# Mutating a nanobody against carbon-monoxide dehydrogenase

The target was carbon-monoxide dehydrogenase (acceptor), possibly just one domain of it.

Target sequence: MEKTTIPPEVMVSVTINGEVRQAPAEPRTLLAYFIRDTLGLTGTHVGCDTTSCGACTVLLDGVPVKSCTVLAVQANGHQIETVEGLEHDGRLHPLQQAFWDNHGLQCGFCTPGMLMTTTALLRRKLDVTEDEVRRAISGNLCRCTGYVNIVKAVLDARQRMKEEKAEV

Starting nanobody, numbered sequentially like the target: QVQLVESGGGLVRPGGSLRLSCAASGSISSINTMGWYRQAPGKQRELVARINSNGPAIYADSVKGRFTISRDNAKNAVYLQMNSLKPEDTAVYYCNALVKRYFWENYWGQGTQVTVSS

This is the structural model for those sequences.
């Protein structure tokens, strides 16, 4: 007799890409699938059968995390940034533009995670060196795009952002 | 660049009420969300409530039904009405504003002490 059984769900409240959102999630729901399936933000990719590739990288309170290793309930009360949050008023973020212009967007599968990792890097320190970029992206595997192009794109974005700040 | 100033904290007995206020100033044309966080000694800062510019709000489970967040967009101000206060609500309360520039940027106030004690 199961006429009163209710699935165990917990309300999860997050601030995602600048907007407070609230939705139910089962305790076992991974953050990646909460973002994609429940909140409808499909730019975050889940790419490997392990946690090593980093395609699912999002920012949790400004820190890059692999969203496939975090439960949705663990994000309750926290801030999330995904690739959809980079665009502003229909304009690409300088980092997105630089990835496009430097061929950092080959197959596109690893790109959302790379963008999140490099966003956190440039937010923390705009005047980054090539070695700092290489270290920051070391946790994001990409089989389609050479890391050289990604490093080049980040350094290009650094320059674009420095020039825009100088505009005042 | 953005400055947040809290007011309204203080000492209150259990069951009492306080109203916190926070106003943003500086070179900002708009703020996406505003909110309140709190930090008790030896603990991590935790969300209390946040509110969008268009009205939707979220609350920590521990304060639902007792606290109400509201916002005045023309003044870039946010308020927290705290009712039925408990000793576990004792903390420094921080105002927060979330602004989009190149990145989502959090701005924080200096904090206001709330103490709930007999």
């Amino acid at each position: 007799m199961e006429k009163t059984t209710i699935p165990p769900e917990v309300m999860v409240s997050v601030t995602i890409n600048g907007e407070v959102r609230q939705a139910p999630a089962e305790p076992r729901t991974l953050l990646a699938y909460f973002i994609r399936d429940t909140l409808g933000l499909t730019g975050t990719h889940v790419g490997c059968d392990t946690t090593s590739c980093g395609a699912c990288t999002v920012l949790l309170d400004g820190v890059p995390v692999k969203s496939c290793t975090v439960l949705a309930v663990q994000a309750n009360g926290h801030q999330i940034e995904t690739v959809e949050g980079l665009e502003h008023d229909g304009r690409l973020h300088p980092l997105q533009q630089a990835f496009w212009d430097n061929h950092g967007l080959q197959c596109g599968f690893c790109t959302p995670g790379m963008l999140m990792t490099t966003t956190a890097l440039l937010r923390r320190k705009l005047d980054v060196t090539e070695d700092e970029v290489r270290r920051a992206i070391s946790g994001n595997l990409c089989r389609c795009t050479g890391y050289v192009n990604i490093v080049k794109a980040v350094l290009d974005a650094r320059q674009r952002m420095k020039e825009e700040k100088a505009e005042v | 660049q953005v400055q947040l100033v809290e007011s309204g904290g203080g000492l209150v007995r259990p069951g009492g009420s306080l109203r916190l206020s926070c106003a943003a100033s500086g070179s900002i044309s708009s703020i996406n969300t505003m909110g309140w966080y709190r930090q008790a000694p030896g603990k991590q800062r935790e969300l209390v409530a946040r509110i969008n510019s268009n009205g939707p709000a979220i609350y920590a489970d521990s304060v639902k039904g007792r606290f109400t967040i509201s916002r005045d967009n023309a003044k870039n101000a946010v308020y927290l009405q705290m009712n039925s206060l408990k000793p576990e609500d004792t903390a420094v309360y921080y105002c927060n504003a979330l602004v989009k520039r190149y990145f989502w940027e959090n701005y924080w106030g200096q904090g206001t002490q709330v103490t709930v004690s007999s």

Every structure and binding outcome here was computed, and none was checked by experiment.

Round 1. The Arg50Lys/Ile58Ala mutant was predicted to bind the target more avidly than the starting design. Both positions lie in the binder's CDR2. Lys50 kept arginine's hydrogen bond to the target's Thr15 and added packing against Val20, while Ala58 traded isoleucine's contacts with Ser13 and Val20 for Gln22. The binder's Thr33 also picked up target Glu19. Slimmer side chains may have fitted these strands better, though neither mutation was tested alone. This became the running best.

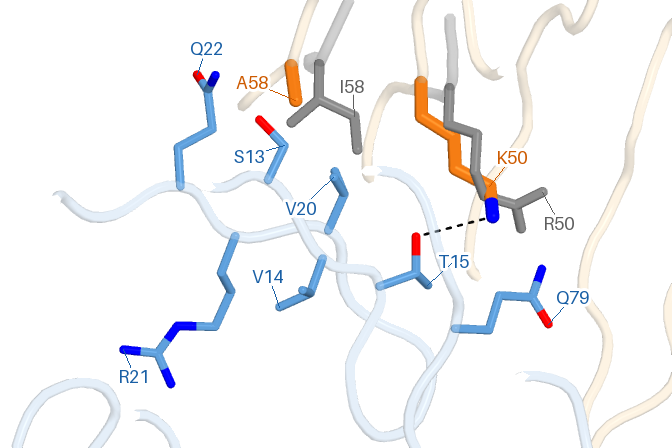
Arg50Lys/Ile58Ala near target Ser13, Thr15, Val20 and Gln22, with old side chains gray, new ones orange and target residues blue. These views use one predicted model apiece and draw its polar contacts as dashes; only those that persist from model to model count as bonds in the text.

Round 2. Adding Asn52Glu/Phe103Tyr to the binder was expected to make binding much weaker, and no reliable pose emerged. In CDR2, Asn52 had touched the target's Glu19 and hydrogen-bonded to the Val20 backbone, so glutamate may have brought like charges together. In CDR3, Phe103 had nestled against target Thr119, Leu122, Arg123 and Met161, a largely greasy helical patch that might not accommodate a hydroxyl. Both mutations were dropped.

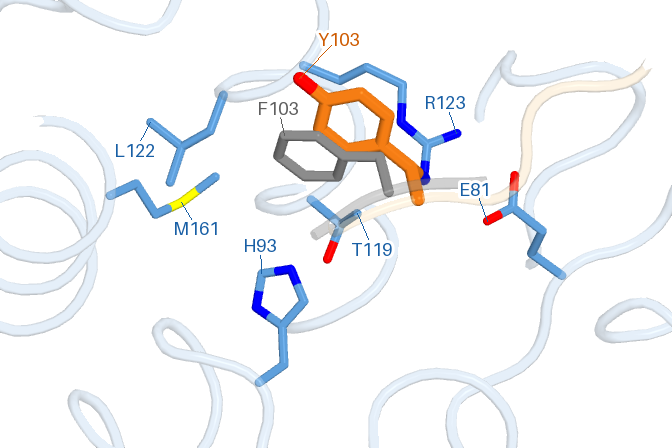
Phe103Tyr among target Thr119, Leu122, Arg123 and Met161.

Round 3. Here's the takeaway for Asn32Leu/Asn96Ser: predicted binding deteriorated sharply. Asn32 in CDR1 had rested against the target's Gly18, and Asn96 in CDR3 had only grazed Gln79. Such modest contacts did not explain why the variant had no dependable pose, and it was discarded.

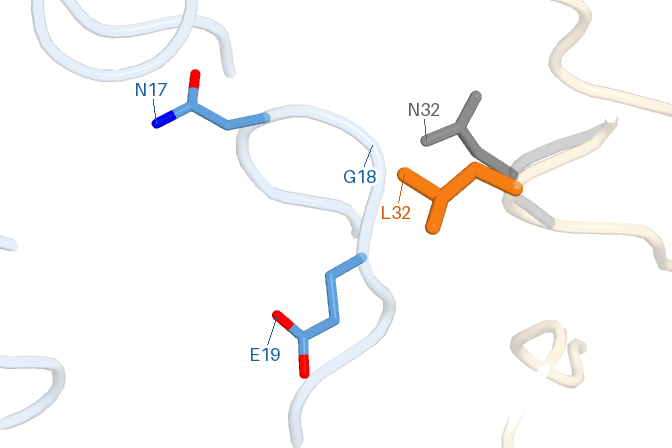
Asn32Leu, overlaid on the earlier pose, beside target Asn17, Gly18 and Glu19.

Round 4. The Ile51Leu/Asn96Met/Leu98Phe mutant was predicted to bind far less avidly than the running best. Ile51 in CDR2 and Asn96 had been peripheral, but Leu98 in CDR3 had pressed against the target's Gly18 and Gln79. A rigid ring may have been too bulky there, although with three mutations and no trustworthy pose, the cause stayed open. None was kept.

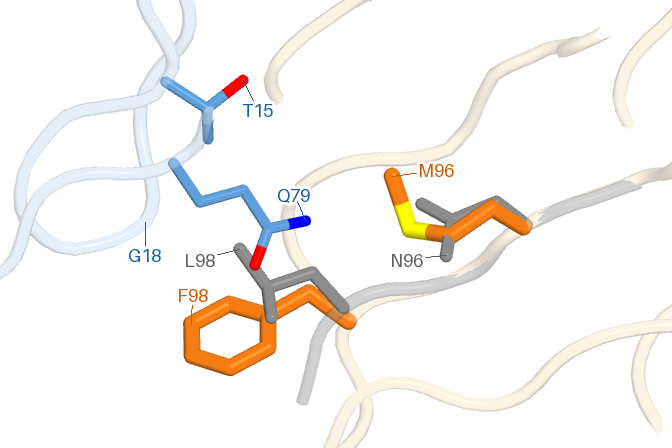
Asn96Met/Leu98Phe, overlaid on the earlier pose, near target Thr15, Gly18 and Gln79.

Round 5. Adding Tyr102Lys was expected to make binding much weaker. Tyr102 in CDR3 had packed against the target's Pro94, Met161 and Glu164, hydrogen-bonding to Glu164 and, through its own backbone, to His93. Lysine could in principle pair with Glu164, yet the variant could not be placed with confidence. The site probably valued nonpolar packing over a complementary charge, and tyrosine stayed.

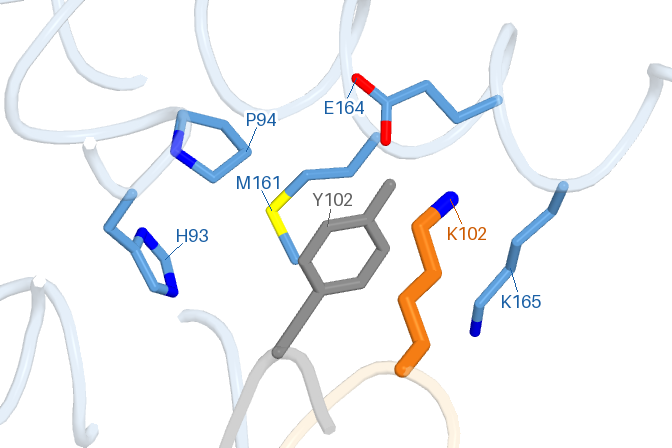
Tyr102Lys, overlaid on the earlier pose, near target His93, Pro94, Met161 and Glu164.

Round 6. For Tyr59Arg/Leu98Tyr/Tyr102Lys, the takeaway was a steep fall in predicted binding, again without a convincing pose. Tyr59 in CDR2 had only skimmed the target's Ser13 and Gln22, while Leu98Tyr put another ring where leucine had met Gly18 and Gln79. Since Lys102 had been damaging by itself, this round said little about the other two. The running best stood.

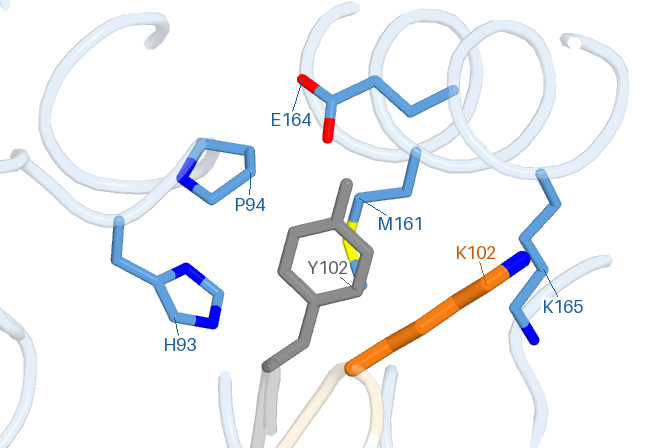
Tyr102Lys, overlaid on the earlier pose, with target Pro94, Met161, Glu164 and Lys165.

Round 7. The Phe103Val mutant was predicted to bind less avidly than the running best. Valine still touched the target's Arg123 but no longer reached Thr119, Leu122 or Met161. Nearby, the binder's Lys100 lost its hydrogen bond to the target's Leu86 backbone, and Tyr102 lost its bond to His93. Binder Asn32 also left Gly18, though Tyr59 gained a backbone bond to Gln22. The ring seemed both to fill its patch and to steady CDR3, and it was retained.

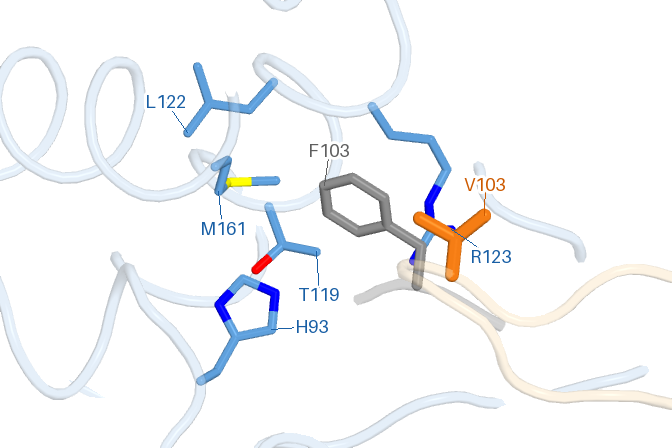
Phe103Val among target His93, Thr119, Leu122, Arg123 and Met161.

Round 8. Adding Tyr59Arg/Leu98Ile/Tyr102Trp was expected to make binding tighter. Arg59 hydrogen-bonded to the target's Gln22 through its backbone, an interaction that does not itself require arginine. Ile98 packed against Thr15 instead of Gly18 and Gln79. Trp102 preserved tyrosine's packing and the backbone bond to His93 but gave up the hydrogen bond to Glu164, suggesting that this bond was dispensable. The credit could not be divided, and all three entered the running best.

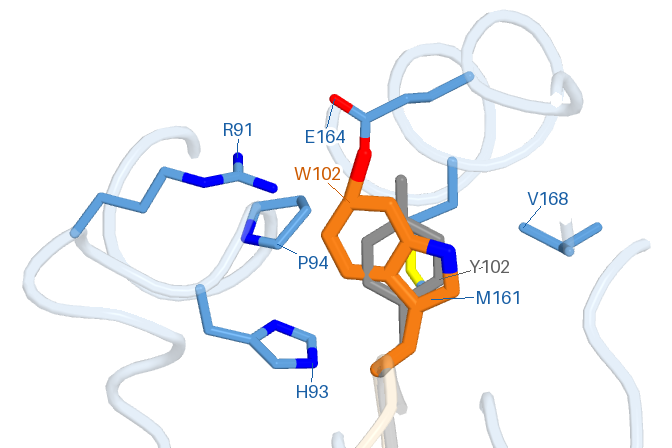
Tyr102Trp beside target His93, Pro94, Met161 and Glu164.

Round 9. Here's the takeaway for Thr33Val/Asn96His: modelled binding deteriorated. Swapping a hydroxyl for a methyl at CDR1 position 33 moved its contact from the target's Glu19 to Val20. His96 found no lasting partner where asparagine had brushed Gln79, and the binder's Arg59 lost its bond to Gln22. The nanobody may have shifted along the strands, and neither mutation was kept.

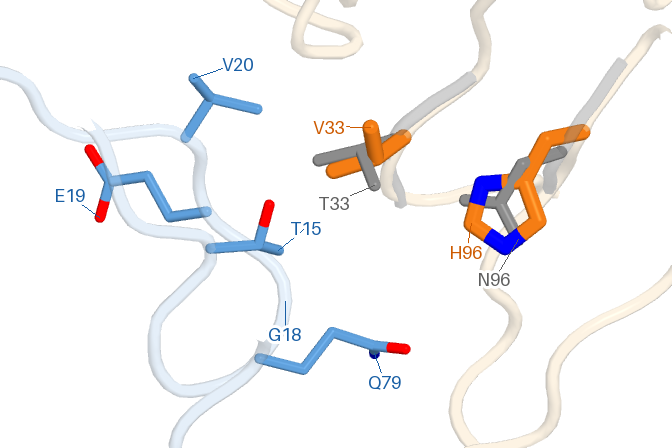
Thr33Val/Asn96His near target Glu19, Val20 and Gln79.

Round 10. The Ala58Leu/Trp102Tyr/Asn106Gln mutant was predicted to bind far less avidly than the running best, and its placement was uncertain. Tyrosine had already served at 102, so suspicion fell more on the others. Leucine added bulk where Ala58 had fitted against the target's Val20 and Gln22, and glutamine lengthened a CDR3 side chain that had hydrogen-bonded to Gln79. Either could have upset the fit, and all three were dropped.

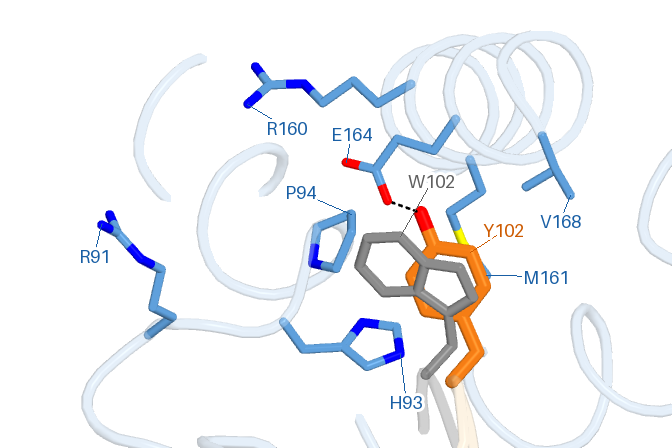
Trp102Tyr beside target His93, Pro94, Met161 and Glu164.

Round 11. Adding Lys50Asp/Pro56Tyr/Phe103Tyr was expected to make binding much weaker, with no credible pose. Aspartate is shorter than lysine and opposite in charge, so it may have forfeited the contacts with the target's Thr15 and Val20. Pro56 had hardly met Val20 but could have shaped CDR2, and Tyr103 again added a hydroxyl at the helical patch. The running best was unchanged.

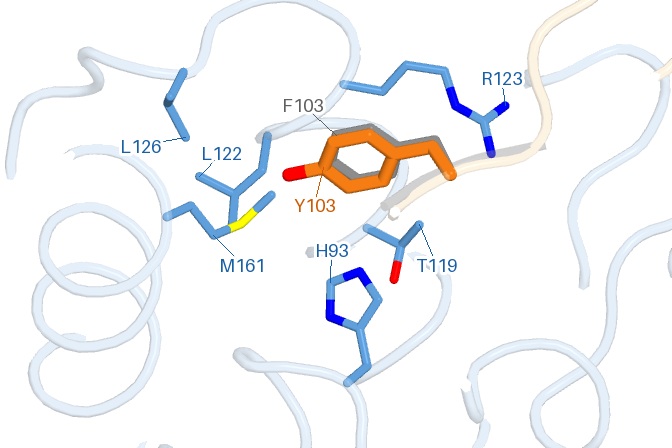
Phe103Tyr, overlaid on the earlier pose, near target Thr119, Leu122, Arg123 and Met161.

Round 12. For Thr33Gly/Ile98Pro/Phe103Tyr, the takeaway was much poorer predicted binding and no settled pose. Glycine removed the side chain that had touched the target's Glu19, while proline replaced isoleucine's packing on Thr15 with a ring that constrains the backbone. Every variant carrying Tyr103 had fared badly, but it was never tested alone. These mutations were set aside.

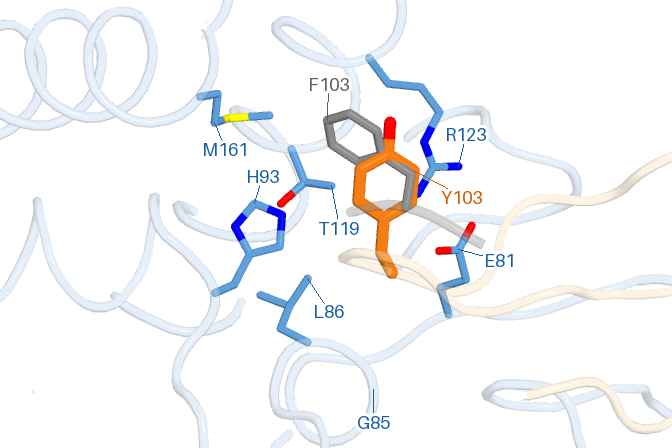
Phe103Tyr with target His93, Thr119, Arg123 and Met161.

Round 13. The Ile51Met mutant was predicted to bind far less avidly than the running best. Ile51 had scarcely reached the target's Val20, and methionine made no stable contact. Yet binder Ala58 and Arg59 both lost Gln22, and Thr33 left Glu19, joining Asn32 in new hydrogen bonds to the target's Gly18 backbone. Isoleucine probably supported CDR2 from within, and it stayed.

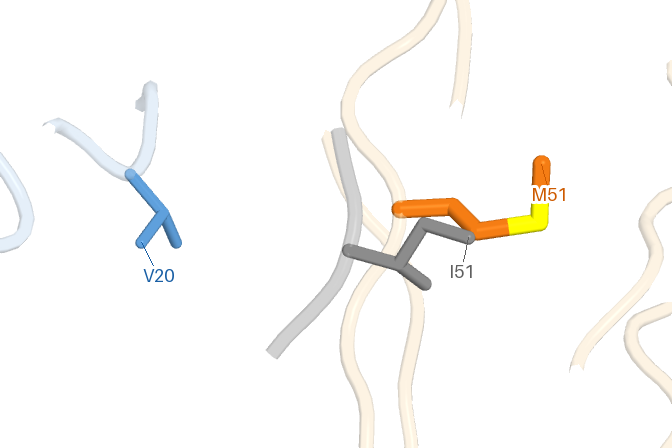
Ile51Met near target Val20.

Round 14. Adding Trp102Ile was expected to make binding tighter. Isoleucine kept the backbone hydrogen bond to the target's His93 and packed against His93 and Met161, letting go of Pro94 and Glu164. An aromatic ring was apparently unnecessary, and a compact nonpolar side chain may have sat more snugly. This became the running best.

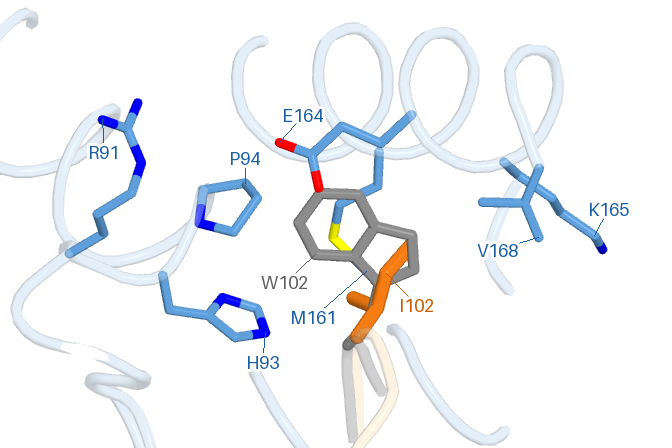
Trp102Ile beside target His93, Pro94, Met161 and Glu164.

Round 15. Here's the takeaway for Lys100Ser/Trp104Asn: predicted binding deteriorated severely, leaving no reliable pose. In CDR3, Lys100 had hydrogen-bonded to the backbone of target Gly85 and Leu86 and leaned on His88. Trp104 had covered Asn17, Gly18 and Glu81 while also bonding to the Gly85 backbone. The shorter replacements probably could not span these contacts, though their separate costs were unknown. Both were rejected.

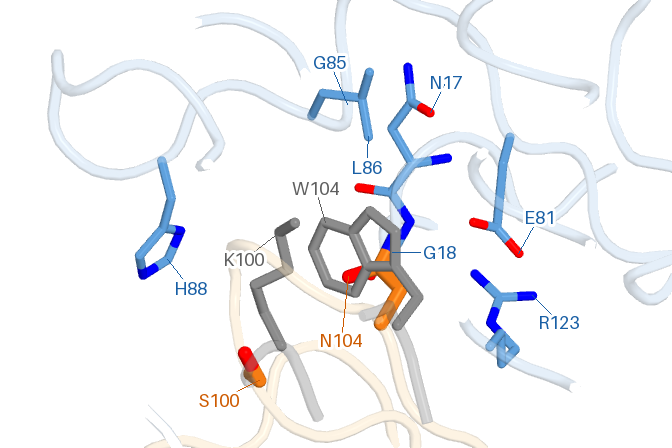
Lys100Ser/Trp104Asn, overlaid on the earlier pose, near target Asn17, Glu81, Gly85, Leu86 and His88.

The best design overall came from round 14 and carried Arg50Lys/Ile58Ala/Tyr59Arg/Leu98Ile/Tyr102Ile. It had a confidently modelled interface and was predicted to bind far better than the start.

Final sequence: QVQLVESGGGLVRPGGSLRLSCAASGSISSINTMGWYRQAPGKQRELVAKINSNGPAARADSVKGRFTISRDNAKNAVYLQMNSLKPEDTAVYYCNAIVKRIFWENYWGQGTQVTVSS

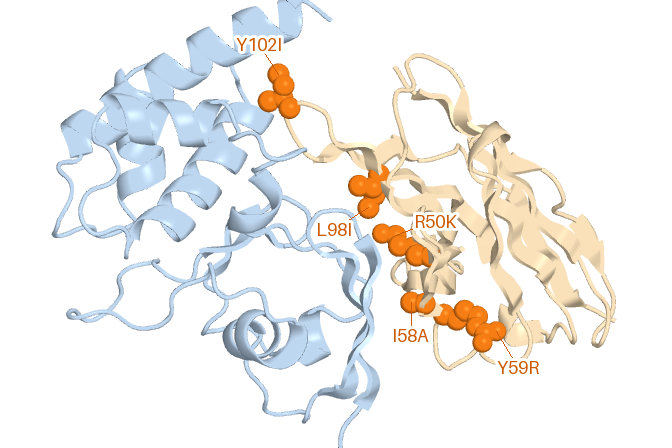
The final complex, with the target pale blue, the binder pale orange and side chains that differ from the start shown as orange spheres.

Against this target, the predictions favored a CDR3 with phenylalanine at 103 filling the helical patch and a nonpolar residue at 102, best of all isoleucine, against the target's His93 and Met161. They also favored keeping Lys100 and Trp104 to reach the target backbone around Gly85, with aliphatic Ile98 and polar Asn106 meeting Gln79.

Along the target's strands, the preferred CDR2 offered Lys50 to Thr15, Asn52 to the Val20 backbone, and a small Ala58 plus the backbone of residue 59 to Gln22. Framework Leu47 rested against target Gly77 in both the starting and final designs.

The clearest things to avoid, each predicted to weaken binding by itself, were lysine at 102, valine at 103 and methionine at the barely contacting position 51. Tyrosine at 103, rings at 98, acids at 50 or 52 and replacements for Asn96 also looked unfavorable, but only ever in combination with other mutations.